Interviewer: What is the target, and where does the binder sit?

Designer: It is a PEP-CTERM sorting domain-containing protein from Microcystis, or possibly one domain of it. The site lies mostly on beta strands rich in methionine and threonine. All structures and outcomes here come from computation, not from measurement.

Interviewer: The target sequence is: MITNISRQLTTGALAIAGTVAALSFAGAAQAATILSGTLALTGTAQIDSWGTPNPMLKPLNVTAINGATGQFTGVTTSNVTTPASFALIGTGSGMMSMFTAPSSLANFIQITVNQAYPIGPGPGIVIGNITSTMAYGTFMTGIGGSTTTYMVTGDMTFDEPNGYPDLFGTFSIGFTRSVTGGQVSQSYNLSLQKSGLTVNVPEPSAILGIFAVAGVGFFLRRKS

The starting design, a 63-residue minibinder, is: SLREEMKAFVREFYLKNKDLFSRRLKTPEGRAFAEQILAQPFQNLGFTDPEEIDALVQEVIAL

Predicted structure:
């Protein structure tokens, strides 16, 4: 995970500037995060072999974007590929069961981004890859129905378009099969959280000229 | 009791996946996400009081 680092120059640092090297002043104190974002979406699902040790969880059509921030602002359902499926292994009995999901899934989802946030590359495709998983299931039976839920969550890497480095994040995907009055409904909800990239904002060129003529040049060239 | 059985299950899930949870708990955003994951089994199995669910989740994370 990439951590944002920011520092501020203090008034004291400027007071020292009567003599000073270009100390980590304005440039080092200013950082911005680009490309970060969250995405939440819902779709229909096919859940095979529910209630057994080996369910297959198949996302189908993305039917709604429930939230989108940062890099994902403005993403619509047509901008997102159907996520990849999960074959689980575990116990399929009782109200609660642990499962093992595939430990990685390359190309799990592709997201066409329409707008850079806040200042970043233009349109492109972000590819989400799952790099770790954990999973469980719950089963609830009541009068006239039942609900089976499978949760898979873990870590991700994201291939960024436009020459940016890979970034990191997390996902959670919940699959629900509900039976009410003989009617079956199967859906999923996916949530992604992606870290950003810390970049320095441009420094005013005035820093180069300013330590007054009194020796600022030798600070800029303090080695021989 | 069902409450204690569910707490024990969620605790076992947490411990089995401790590396992933430890990474998430290092930031406020990751912690919120992790707490939501740990809360969901309680919600799915009929708990409705958010304060009770949060207390259960904090018990799971503690120790």
């Amino acid at each position: 995970m990439i951590t944002n680092i920011s520092r501020q120059l203090t008034t004291g640092a400027l007071a020292i500037a009567g003599t000073v090297a270009a100390l980590s002043f304005a440039g080092a104190a200013q950082a911005a995060t680009i490309l970060s974002g969250t995405l939440a979406l819902t779709g229909t699902a096919q859940i095979d072999s529910w209630g057994t040790p080996n369910p297959m969880l198949k996302p189908l059509n993305v039917t709604a974007i429930n939230g989108a921030t940062g890099q994902f602002t403005g993403v619509t359902t047509s901008n997102v590929t159907t996520p990849a499926s999960f074959a689980l292994i575990g116990t399929g009995s009782g109200m609660m069961s642990m499962f093992t999901a595939p430990s990685s899934l390359a190309n799990f989802i592709q997201i066409t981004v329409n707008q850079a946030y806040p200042i970043g590359p233009g349109p492109g495709i972000v590819i989400g890859n799952i790099t770790s998983t954990m999973a469980y299931g719950t089963f609830m039976t009541g009068i006239g129905g039942s609900t089976t839920t499978y949760m898979v969550t873990g870590d991700m890497t994201f291939d960024e378009p436009n020459g940016y480095p890979d970034l990191f994040g997390t996902f959670s995907i919940g699959f629900t099969r509900s039976v009410t009055g003989g009617q079956v409904s199967q859906s999923y909800n996916l949530s992604l959280q992606k870290s950003g990239l810390t970049v320095n904002v441009p420094e005013p060129s005035a820093i180069l000229g300013i330590f007054a003529v009194a020796g600022v040049g030798f600070f800029l060239r303090r080695k021989s | 009791s069902l409450r204690e059985e569910m707490k024990a299950f969620v605790r076992e899930f947490y411990l089995k996946n401790k590396d992933l949870f430890s990474r998430r708990l290092k930031t406020p955003e990751g912690r919120a996400f992790a707490e939501q994951i740990l809360a969901q089994p309680f919600q799915n199995l009929g708990f409705t009081d958010p304060e009770e669910i949060d207390a259960l989740v904090q018990e799971v994370i503690a120790l």

We call the best design so far the reference, and each variant is built from it and compared with it. How do the binder edits N17L+I37W fare?

Designer: They are strongly disfavored by the calculation. In the reference, N17 on helix 1 rests against target M134. I37 on helix 2 meets target M151 and T153, and its backbone hydrogen-bonds to target Y136. The variant has no reliable placement. Tryptophan may be too bulky here, but its effect can't be separated from that of losing the polar asparagine.

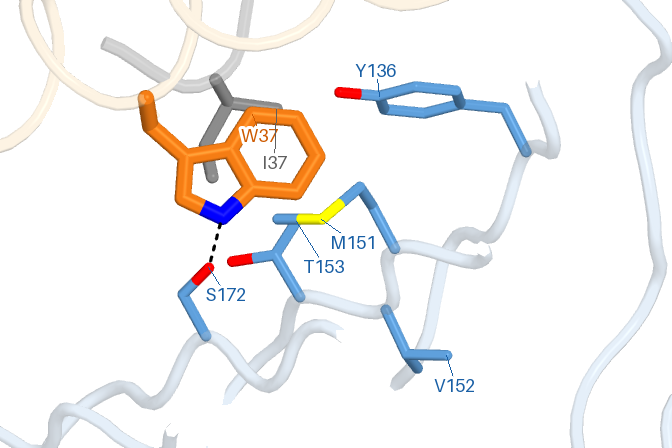
I37W near target Y136, M151 and T153, with the old side chain gray, the new one orange and target residues blue. The close-ups each come from a single predicted structure, whose polar contacts are dashed; the text follows the consensus of the predictions, so the two can differ.

Interviewer: What about E12F+R24T?

Designer: The calculation heavily disfavors it. E12 on helix 1 lies against target M98, while R24, further along, hydrogen-bonds to target T153 and the backbone of G154. Threonine is probably too short to reach them, though the variant's position is too uncertain to tell.

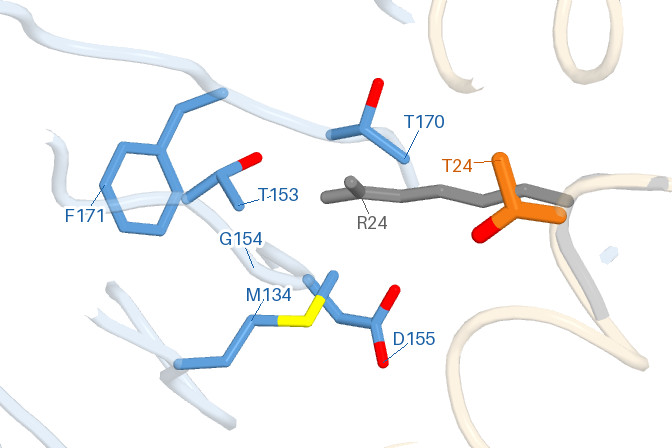
R24T laid onto the reference pose, near target T153, G154 and T170.

Interviewer: And F13A alone?

Designer: It is disfavored by a wide margin. The F13 ring on helix 1 covers target M134, A135 and Y136. With only a methyl group there, the binder finds no convincing fit, which suggests that this hydrophobic contact anchors it.

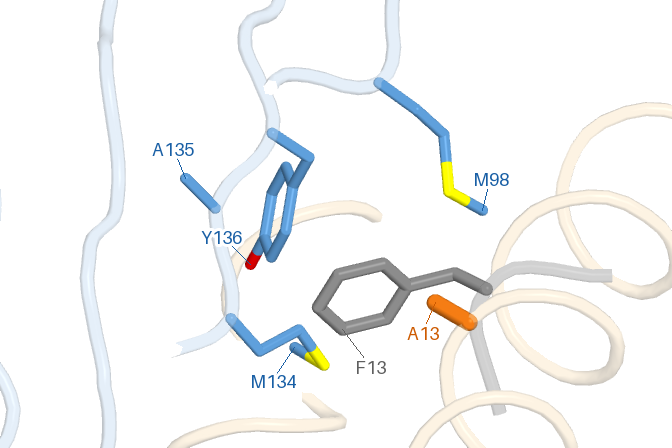
F13A beside target M98, M134, A135 and Y136.

Interviewer: What happens with R24A+E29Y?

Designer: This too is strongly disfavored. Alanine cannot make the side-chain hydrogen bonds of R24, while E29 on helix 2 only grazes target Q193 to begin with. Losing the arginine seems the likelier cause, but no dependable complex emerges to check that.

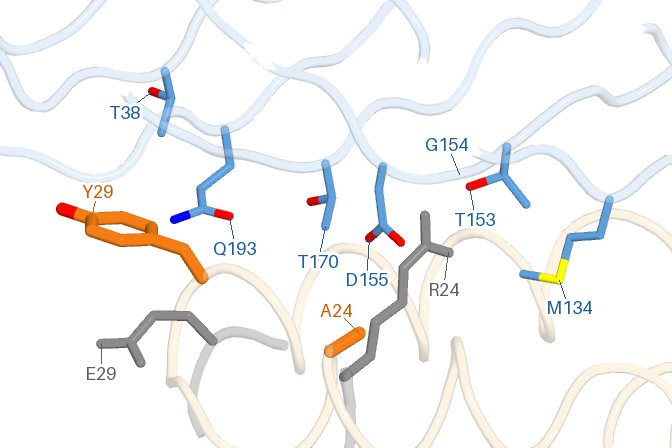
R24A+E29Y with target T153, G154 and Q193.

Interviewer: How does R24Y+F33H do?

Designer: It is favored by the calculation and becomes the reference. Y24 gives up the arginine's hydrogen bonds, lies against target M134 and D155, and hydrogen-bonds to D155. Tyrosine plausibly suits this mixed patch, offering a ring to methionine and a hydroxyl to aspartate. On helix 2, F33 spans target T170, F171 and S172, whereas H33 keeps only T170.

Elsewhere, binder K16 gains a hydrogen bond to the backbone of target F99, F13 reaches target M98, and N44 leaves target T149. Neither edit can take the credit alone.

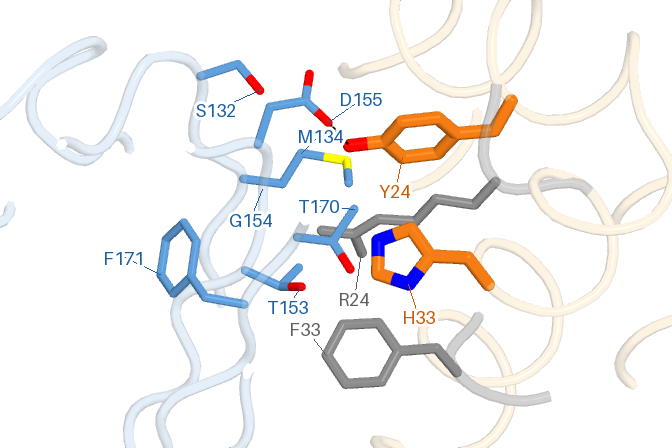
R24Y+F33H among target M134, D155, T170 and F171.

Interviewer: From there, what does E12F+N17D give?

Designer: A variant the calculation sharply disfavors. E12 and N17 touch target M98 and M134 respectively, and their replacements can't be located with confidence. A negative charge may sit poorly against methionine. E12F has now appeared in two disfavored pairs, but not alone.

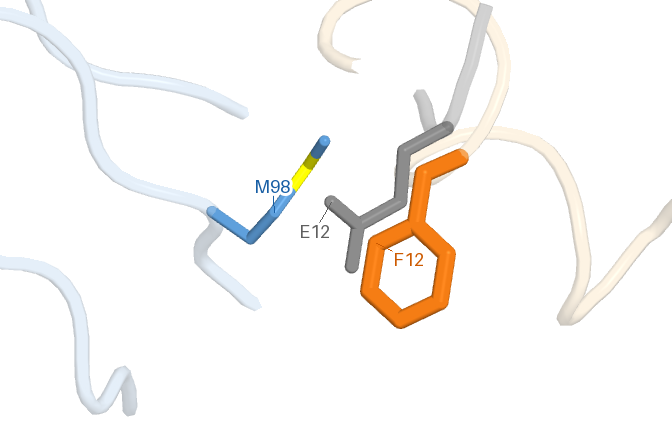
E12F superimposed on the reference pose beside target M98.

Interviewer: And Y24R+H33I?

Designer: That is disfavored. Arginine recovers its hydrogen bonds to target T153 and G154 but drops the tyrosine's contacts, and I33 meets target Q193 instead of T170. The backbone of binder I37 bonds to target Y136 again, yet K16 loses its bond and binder Q40 leaves target M151. The exchange appears to cost more than it returns.

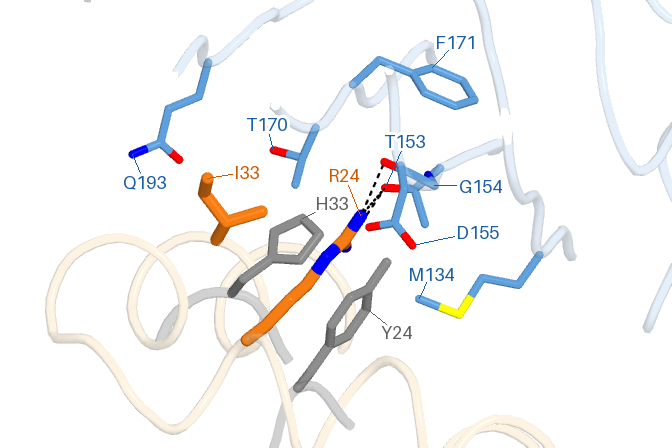
Y24R+H33I with target T153, G154, D155, T170 and Q193.

Interviewer: What about Y24R+Q40Y?

Designer: The calculation disfavors it as well. R24 makes the same hydrogen-bond trade, and Y40 on helix 2 touches target M151 as glutamine does. The binder shifts, regaining the I37 bond but losing the K16 bond, while L20 leaves target S132 and H33 leaves target T170. Both reversions point toward tyrosine at 24, though neither isolates it.

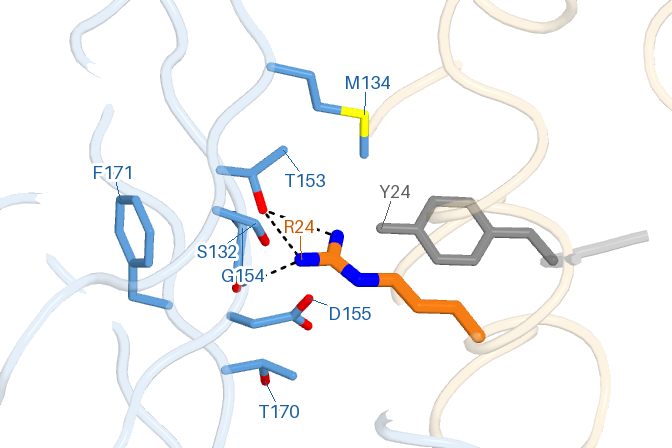
Y24R near target M134, T153, G154 and D155.

Interviewer: How does H33S+P41R come out?

Designer: Strongly disfavored, with no trustworthy arrangement on the target. In the reference, H33 contacts target T170, and P41 on helix 2 sits against target Y136. Serine may be too small for its contact, or a long, charged arginine may not fit beside the ring.

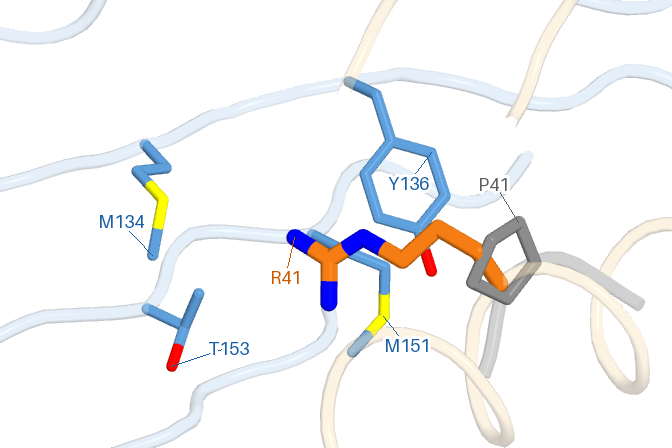
P41R overlaid on the reference pose, near target Y136 and M151.

Interviewer: And F21I+P41W?

Designer: The calculation disfavors it heavily. F21 on helix 1 leans on target M134, so the pair removes a ring there and adds a larger one by target Y136. A gap or crowding could follow, but the new contacts are unresolved.

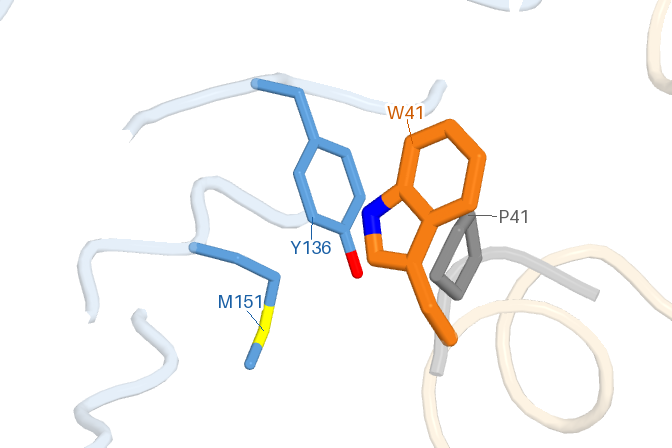
P41W placed on the reference pose beside target Y136 and M151.

Interviewer: What does H33I+N44S do?

Designer: It is strongly disfavored. H33 rests on target T170, and N44 on helix 2 rests on target T138, but their replacements only brush the surface. Helix 2 seems to loosen at both places.

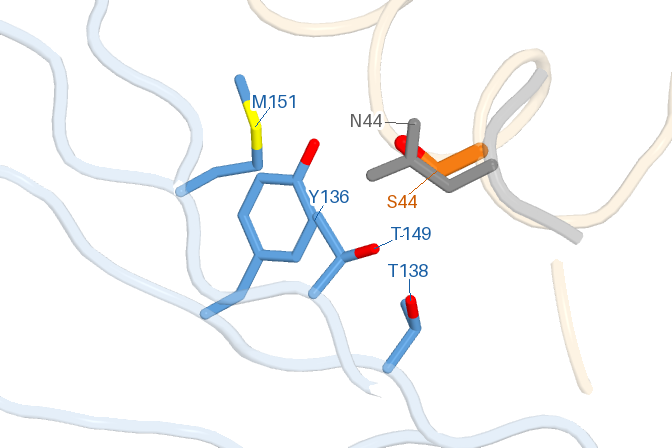
N44S near target Y136, T138 and T149.

Interviewer: How about L2T+E5V?

Designer: The calculation disfavors it by a large margin. At the start of helix 1, L2 contacts target M95, which the shorter, more polar threonine fails to hold. V5, like E5, only skims target M96, and the K16 hydrogen bond disappears. The lost leucine contact is a plausible cause, though it isn't tested alone.

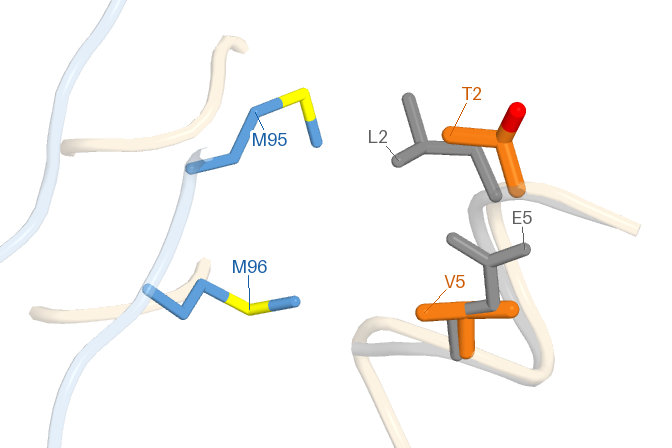
L2T+E5V beside target M95 and M96.

Interviewer: What is the result for F13I?

Designer: It is strongly disfavored. Isoleucine still reaches target M98, M134 and Y136 but misses A135, and binder L20 leaves target S132. Together with F13A, this suggests that the position needs a broad, flat ring, beyond simple hydrophobicity.

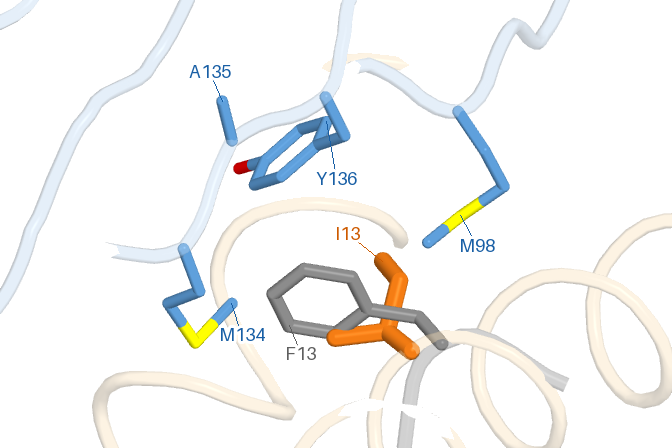
F13I among target M98, M134, A135 and Y136.

Interviewer: And I37V?

Designer: The calculation is essentially indifferent, so the reference keeps I37. Valine preserves the contact with target T153, and binder H33 gains a hydrogen bond to that threonine. Isoleucine's extra carbon appears dispensable.

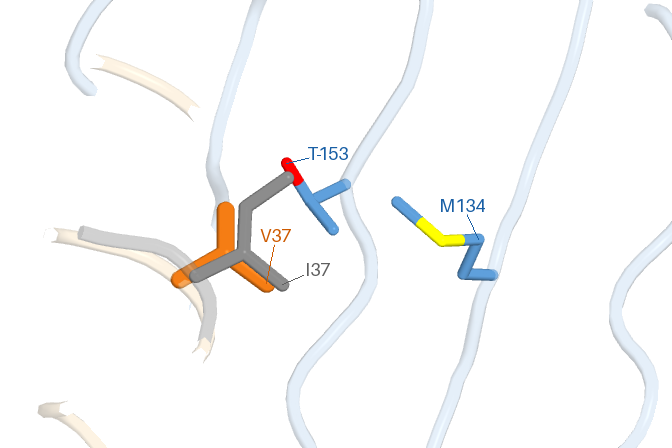
I37V beside target M134 and T153.

Interviewer: What happens with M6K?

Designer: The calculation favors it, and K6 joins the reference. On helix 1, lysine lies against target M96 as methionine does, while binder F13 loses its contact with target A135. Lysine's carbon chain could pack with its charge facing water, but the contacts don't explain the gain.

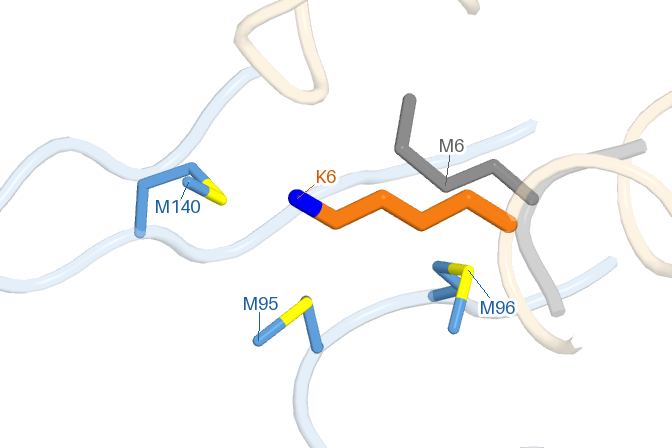
M6K near target M95, M96 and M140.

Interviewer: And V10A+P41M?

Designer: It is favored, and both edits are kept. Neither valine nor alanine at position 10 on helix 1 makes lasting contact with the target. M41 retains proline's contact with target Y136 and adds a hydrogen bond to it from its own backbone. Replacing proline may let helix 2 settle more comfortably, although V10A could also contribute.

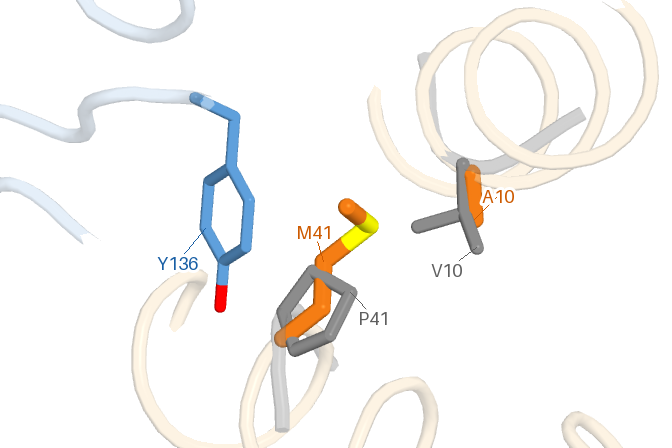
V10A+P41M with target Y136.

Interviewer: Which design comes out best overall?

Designer: The one carrying M6K+V10A+R24Y+F33H+P41M. The calculation strongly favors it over the start, and its interface is predicted with confidence.

Its sequence is: SLREEKKAFAREFYLKNKDLFSRYLKTPEGRAHAEQILAQMFQNLGFTDPEEIDALVQEVIAL

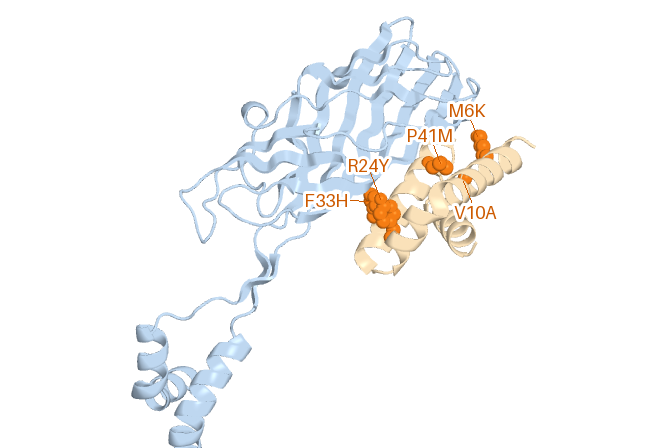
The whole final complex, with the target pale blue, the binder pale orange and side chains that differ from the start as orange spheres.

Interviewer: So what does this target want from a binder?

Designer: The predictions favor hydrophobic and aromatic cover over its methionines and Y136. The clearest case is binder F13, where neither alanine nor isoleucine will do. Around it, L2 meets target M95, F9 and L45 meet target M96, and L20 and F21 meet target M134. Lysine is preferred over methionine at binder position 6.

At the polar edge, the favored design has Y24, introduced together with H33, hydrogen-bonding to target D155, while R23 forms a salt bridge to the same aspartate. Binder K16 bonds to the backbone of target F99. Along helix 2, the predictions accept isoleucine or valine at 37, favor methionine at 41 when paired with A10, and keep asparagine at 44 against target T138.

They argue against removing the ring at 13. More tentatively, since these edits come in pairs, they also disfavor shorter side chains at 2, 21, 24, 33 and 44, phenylalanine at 12, leucine or aspartate at 17, tryptophan at 37 or 41, and arginine at 41.